# Reshaping a nanobody against an AlpA family phage regulatory protein

The surface covered by this nanobody was a patch of helices and connecting loops on an AlpA family phage regulatory protein from Rhodobacterales. It offered aromatic rings, charged side chains and exposed backbone groups. All structures and binding outcomes here came from computational prediction, not from measurement.

Target sequence: MTQNATKSDLDTAARSKSGPDSLNGQTFLRDTQVAQRYGVSRVTIWRWVKDGHAFPKPIKLTDAVTRWKLSDLEAWEAARAAA

Starting nanobody: QVQLVESGGGLVQAGGSLRLSCAASGSISSIFLMGWYRQAPGKQREVVATSLPGGRTYYADSVKGRFTISRDNDKNTVDLQMNNLKPEDTADYYCRALIFDEGGDEYDYWGQGTQVTVSS

Residues are numbered sequentially along each chain, not by an antibody scheme. In the starting model, the binder's Phe32 in CDR1 lay against target Tyr38, Trp76, Glu77 and Arg80. Arg56 in CDR2 formed salt bridges with target Glu74 and Glu77, and Phe100 in CDR3 rested on target Val40, Trp48 and His53.

Each round was compared with the reference, the best design up to that point, which was initially the starting nanobody. Replacements were carried forward only when they improved on it.

## Round 1: Glu102 to Tyr

Replacing Glu102 in CDR3 with Tyr had a neutral predicted effect. The glutamate had only grazed target Thr44, whereas the tyrosine lay against target Val40 and Ser41 and made a backbone hydrogen bond with the latter. The added contact brought no evident benefit.

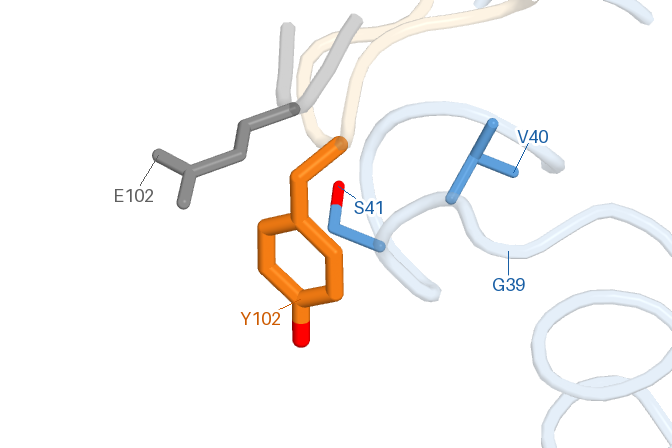
Glu102 to Tyr near target Gly39, Val40 and Ser41, with the old side chain in gray, the new one in orange and target residues in blue. Each close-up shows one of several predicted models, with close polar atoms joined by dashes; the text goes by what most predictions agree on, which may be fewer bonds.

## Round 2: Ser30 to Asn

The predicted effect of Ser30 to Asn, in CDR1, was negligible. Both small polar residues hydrogen-bonded to the backbone of target Tyr38 and touched Gly39, so the amide apparently did the same job as the hydroxyl.

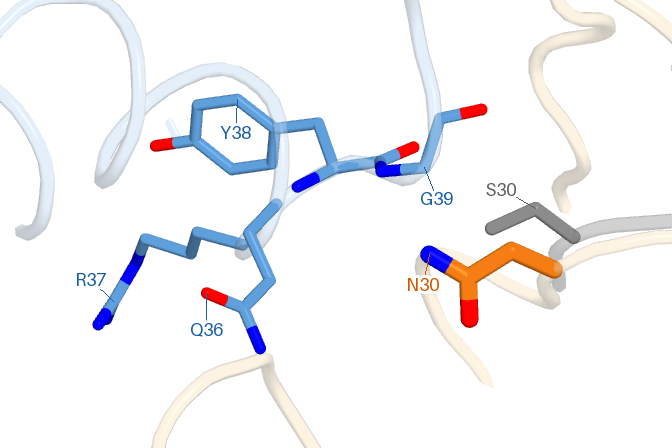
Ser30 to Asn beside target Gln36, Arg37, Tyr38 and Gly39.

## Round 3: Glu106 to Leu

Changing Glu106 in CDR3 to Leu had a negative predicted effect. The glutamate had formed a salt bridge with target Arg80. Leucine still lay against that arginine but could not pair with its charge, which probably explained the loss.

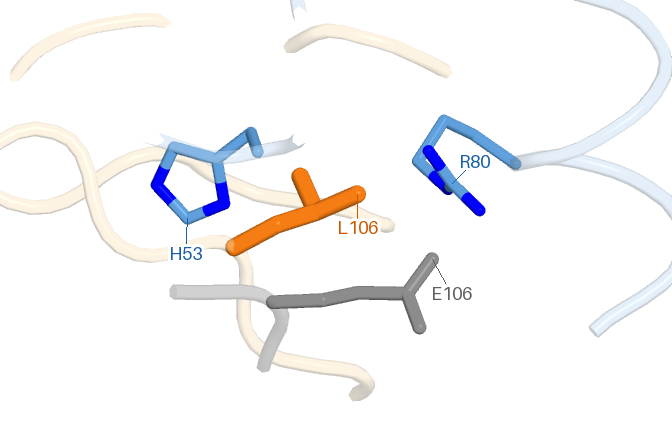
Glu106 to Leu near target His53 and Arg80, with the old binder superposed on the new pose.

## Round 4: Glu102 to Pro

With Pro in place of Glu102, the predicted effect was neutral. Like glutamate, proline merely brushed target Thr44, suggesting that the loop needed no charge here and could accept a stiffer backbone.

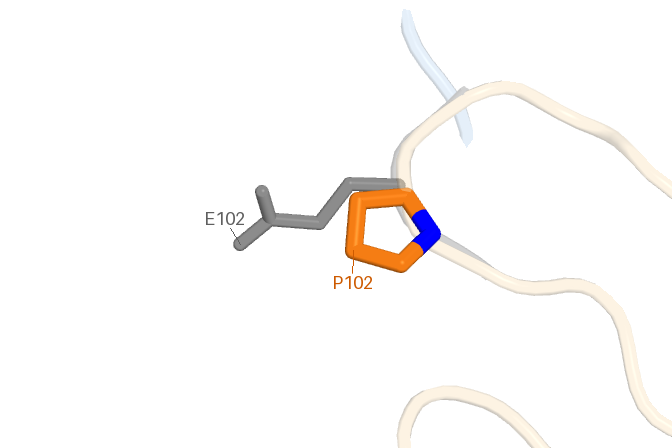
Glu102 to Pro, with no target residue near enough to be drawn.

## Round 5: Gly54 to Tyr and Gly104 to Ile

Gly54 to Tyr in CDR2, together with Gly104 to Ile in CDR3, had little predicted effect. Tyr54 turned a glancing contact with target Arg37 into packing. Ile104 lay against target Arg47, Asp51 and Gly52, where the glycine had made a backbone hydrogen bond to Trp48. Among other shifts, the binder's Ser30 lost its hydrogen bond and Arg56 its salt bridge to target Glu74, so gains and losses may have cancelled.

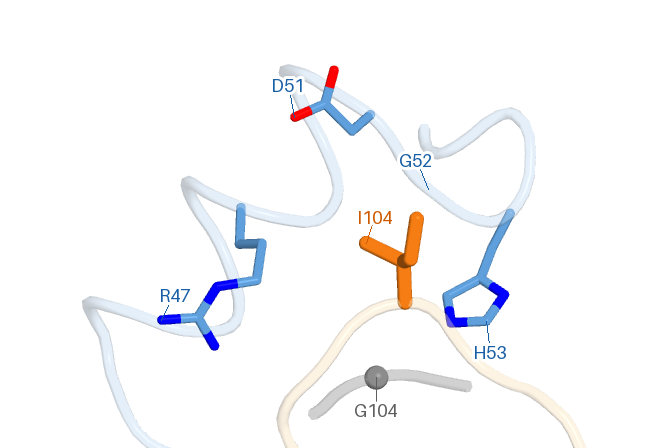
Gly104 to Ile near target Arg47, Asp51, Gly52 and His53, with the old binder superposed on the new pose.

## Round 6: Leu98 to Trp

For Leu98 to Trp in CDR3, the predicted effect was negative. The leucine had been at the margin of contact with target Arg80, and the variant could not be placed reliably on the target. The bulky indole may have been too large for the space.

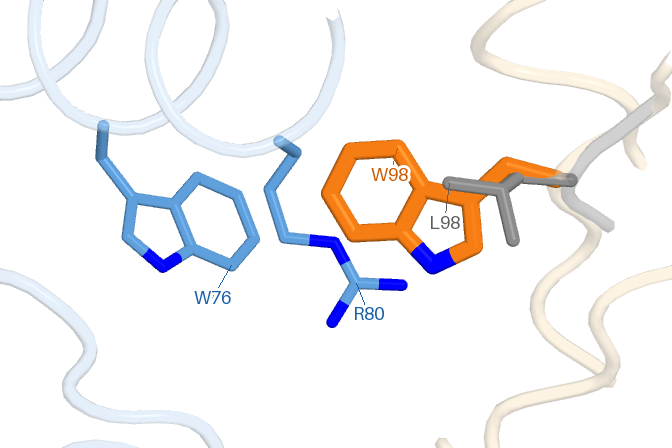
Leu98 to Trp near target Trp76 and Arg80.

## Round 7: Gly103 to Ser

Serine at CDR3 position 103, in place of Gly, had essentially no predicted effect. The hydrogen bond to target Arg47 persisted, as might be expected of a bond made through the binder's backbone.

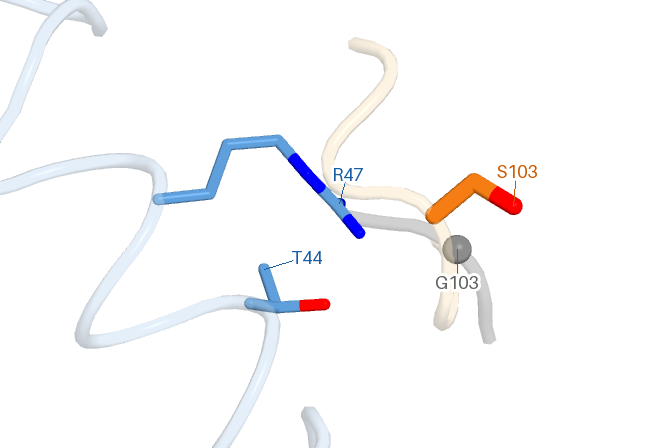
Gly103 to Ser beside target Thr44 and Arg47.

## Round 8: Arg96 to Met

Replacing Arg96 with Met at the base of CDR3 had a strongly negative predicted effect, and no trustworthy pose emerged. The arginine had only skimmed target Arg80, Ala81 and Ala83, too little contact to explain the result. It may have supported the loop's shape or complemented the target's nearby terminal carboxylate.

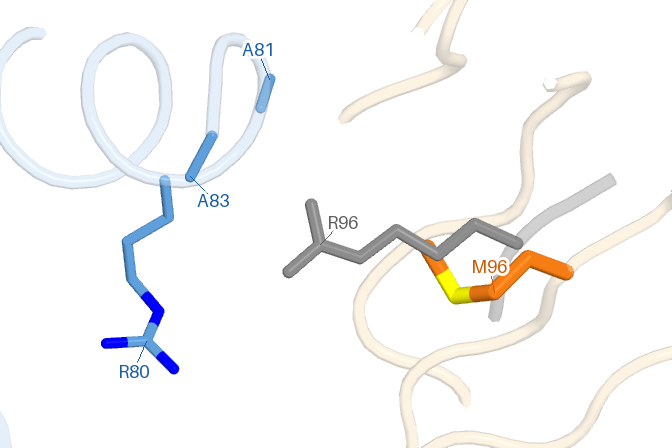
Arg96 to Met near target Arg80, Ala81 and Ala83.

## Round 9: Ser30 to Gly and Leu52 to Ile

The predicted effect was negative when Ser30 to Gly was combined with Leu52 to Ile in CDR2. Gly30 gave up the serine's contacts with target Tyr38 and Gly39. Ile52 settled against target Glu77, which leucine had only brushed, but the binder's Phe32 lost its packing on Glu77 and Arg80, and Pro53 its packing on target Arg37. Neither replacement could be blamed alone.

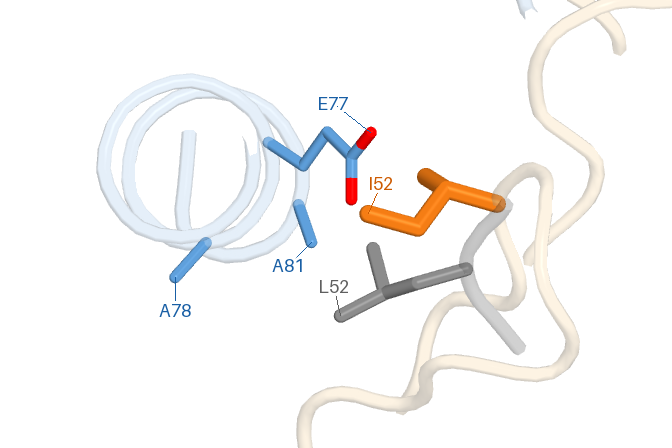
Leu52 to Ile near target Glu77, Ala78 and Ala81.

## Round 10: Glu106 to Thr

Glu106 to Thr was negative in its predicted effect. Threonine offered target Arg80 a hydrogen bond in place of the salt bridge, and other contacts lapsed, including that of the binder's Phe100 with target His53. An uncharged polar group seemed an inadequate substitute for the carboxylate.

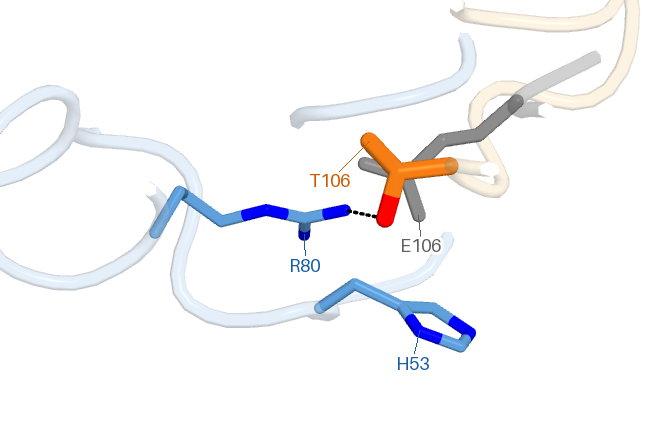
Glu106 to Thr near target His53 and Arg80.

## Round 11: Glu106 to Trp

Putting Trp in place of Glu106 had a negative predicted effect. The indole spread across target Trp48, His53, Trp76 and Arg80, while the binder's Phe100 exchanged contact with His53 for target Tyr38. As with Leu and Thr, the salt bridge was gone, and even broad packing apparently could not compensate.

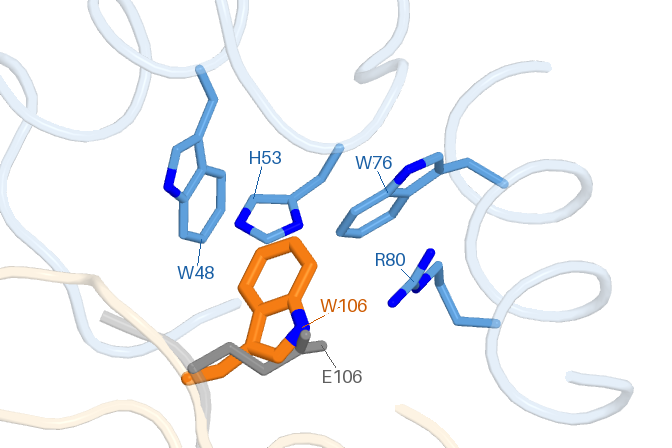
Glu106 to Trp among target Trp48, His53, Trp76 and Arg80.

## Round 12: Ser30 to Glu

Ser30 to Glu had no appreciable predicted effect. Glutamate kept the contact with target Gly39 but not the hydrogen bond to the Tyr38 backbone. That bond therefore seemed dispensable, although a new one from the backbone of binder Glu102 to target Thr44 may have offset it.

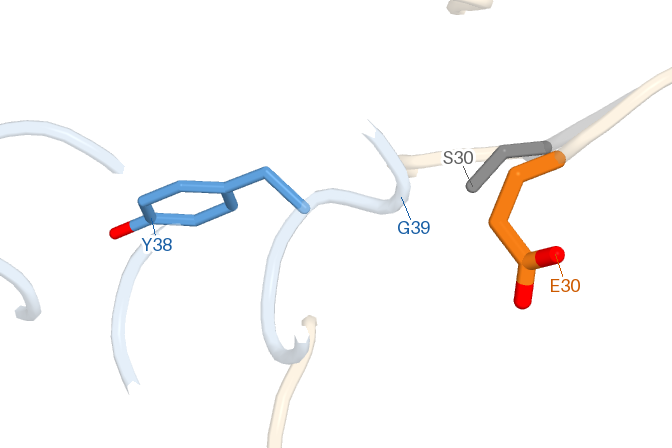
Ser30 to Glu beside target Tyr38 and Gly39.

## Round 13: Phe32 to Tyr and Pro53 to Leu

Together, Phe32 to Tyr in CDR1 and Pro53 to Leu in CDR2 had a negative predicted effect. Both original residues had rested on target Tyr38 and Glu77, and the variant had no dependable pose. Enlarging both may have crowded a shared surface, but their separate contributions were unresolved.

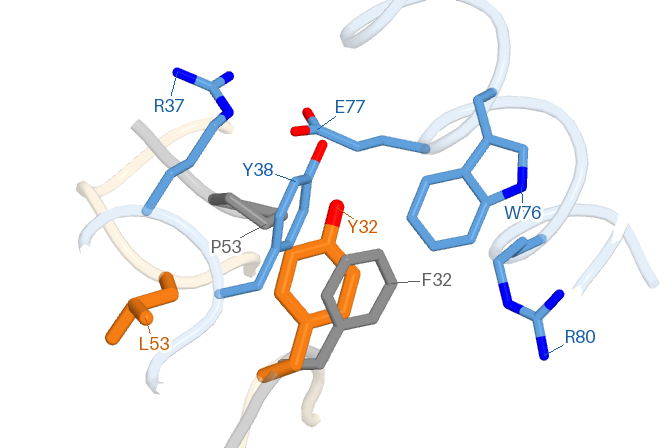
Phe32 to Tyr and Pro53 to Leu near target Arg37, Tyr38, Trp76, Glu77 and Arg80.

## Round 14: Asp101 to Thr and Gly104 to Ala

Asp101 to Thr and Gly104 to Ala, both in CDR3, had a positive predicted effect and were carried into a new reference. Asp101 had only grazed target Val40, whereas Thr101 hydrogen-bonded through its backbone to target Trp48 and His53. Ala104 lacked the glycine's bond to Trp48 and sat lightly beside target Asp51, Gly52 and His53.

The whole pose shifted. The binder's Arg56 gained contact with target Arg37, and Phe100 with target Arg80, while Ser30 lost its hydrogen bond and Phe32 its packing on Glu77 and Arg80. The benefit plausibly came from a better-seated loop, and could be credited only to the pair.

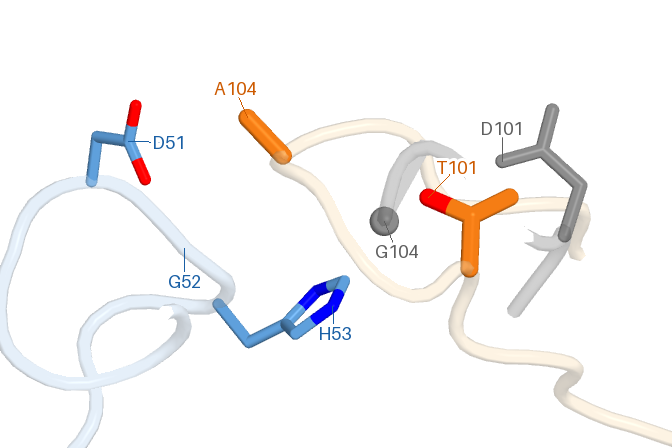
Gly104 to Ala and Asp101 to Thr near target Asp51, Gly52 and His53, with the old binder superposed on the new pose.

## Round 15: Pro53 to Val

The predicted effect of Pro53 to Val was positive, and this replacement joined the reference. Valine lay against target Tyr38, as proline had. Elsewhere, binder Phe32 regained target Arg80, framework Tyr37 moved its hydrogen bond from the target's Ala81 backbone to that of Ala83, and binder Thr50 traded packing on Ala81 for a hydrogen bond. Valine may have freed the CDR2 backbone while preserving a compact hydrophobic contact.

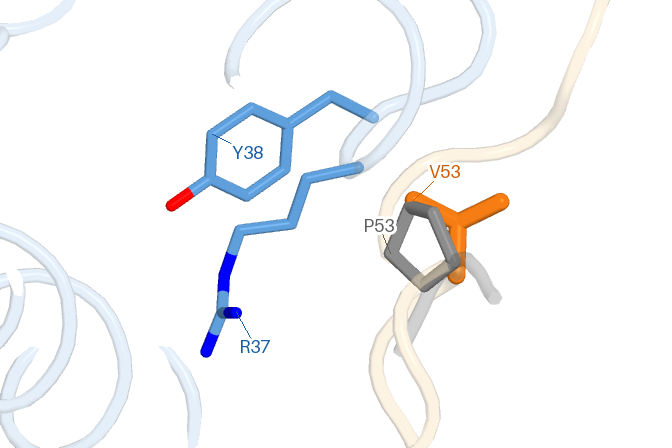
Pro53 to Val beside target Arg37 and Tyr38.

## Round 16: Phe100 to Leu

Exchanging Phe100 for Leu had a positive predicted effect, and the reference was updated. Leucine kept the packing on target Trp48, His53 and Trp76 but not on Arg80. The binder's Thr101 gained further backbone hydrogen bonding to His53, and Glu102 came to rest on target Thr44. The smaller side chain perhaps let CDR3 settle more closely.

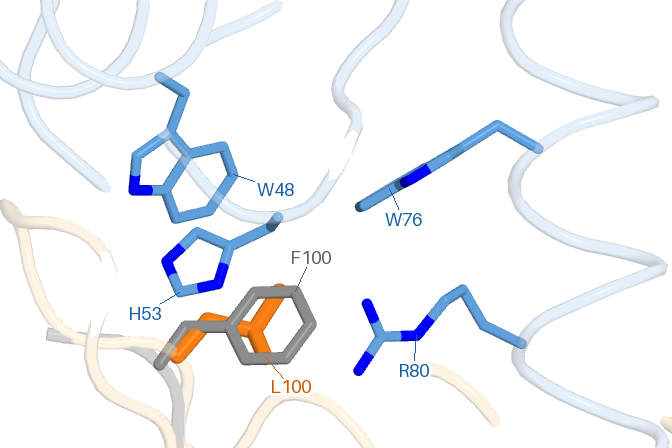
Phe100 to Leu among target Trp48, His53, Trp76 and Arg80.

## Round 17: Glu102 to Asp

Shortening Glu102 to Asp had a neutral predicted effect. Aspartate stayed against target Thr44 and added a salt bridge with target Arg47. Such a pair may gain little if it remains exposed to water, and position 102 again appeared tolerant.

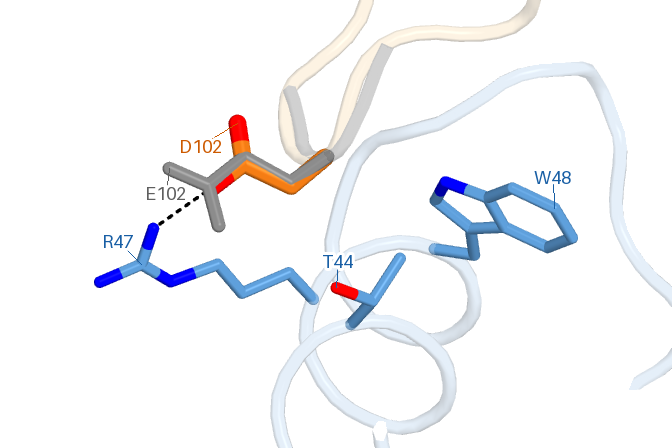
Glu102 to Asp near target Thr44, Arg47 and Trp48.

## Round 18: Phe32 to Glu

For Phe32 to Glu, the predicted effect was strongly negative. The phenyl ring had lain against target Tyr38, Trp76 and Arg80, and the variant yielded no reliable pose. A carboxylate was probably a poor substitute on this largely aromatic surface, despite the nearby arginine.

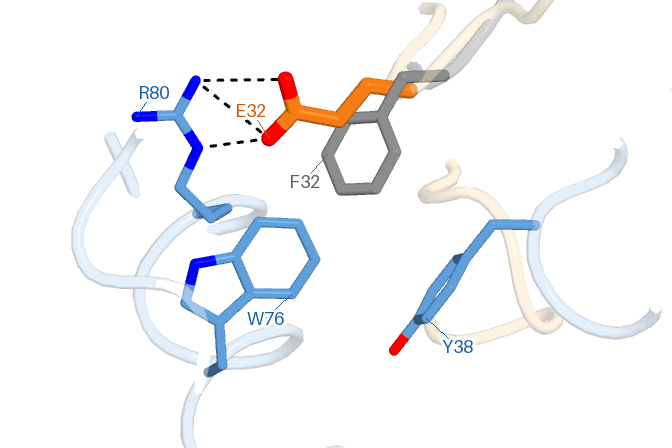
Phe32 to Glu near target Tyr38, Trp76 and Arg80.

## The resulting design

The best design was the reference from round 16, carrying Pro53 to Val, Phe100 to Leu, Asp101 to Thr and Gly104 to Ala. Its predicted improvement over the start was large, and its interface was modelled with confidence.

Final nanobody: QVQLVESGGGLVQAGGSLRLSCAASGSISSIFLMGWYRQAPGKQREVVATSLVGGRTYYADSVKGRFTISRDNDKNTVDLQMNNLKPEDTADYYCRALILTEGADEYDYWGQGTQVTVSS

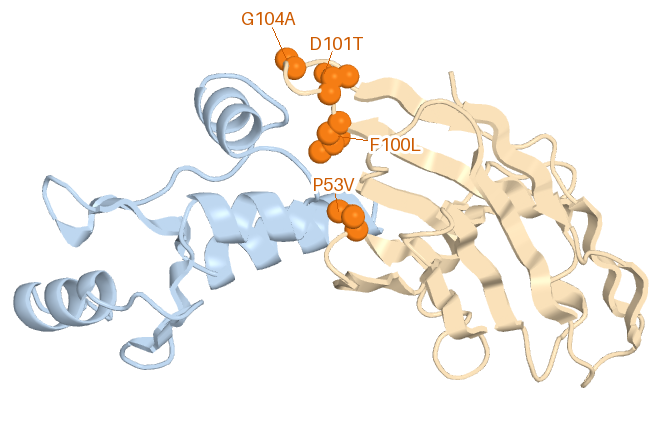
The final complex, with the target in pale blue, the binder in pale orange and side chains that differ from the start as orange spheres.

## What this target wants from a binder

The predictions favored hydrophobic side chains of modest size on the target's aromatic residues: Phe32 against Tyr38 and Trp76, Val53 against Tyr38, and Leu100 against Trp48, His53 and Trp76. They also favored an acid at binder position 106 to pair with target Arg80, and keeping the binder's Arg96. Thr101 and Ala104, as a pair, suited a CDR3 whose backbone bonded to target Trp48 and His53.

Around this core, binder Arg56 paired with target Glu77, while binder Tyr37 and Thr50 hydrogen-bonded to the backbone at the target's C-terminal end, though none of these was varied. Binder positions 30, 102 and 103 accepted the single replacements tried, without predicted gain.

The predictions argued against an acid at position 32, uncharged residues at 106, Met at 96 and Trp at 98, and against the pairs Tyr32 with Leu53 and Gly30 with Ile52. Added contacts alone were a poor guide: the favored replacements were modest ones that accompanied adjustments in neighboring parts of the interface.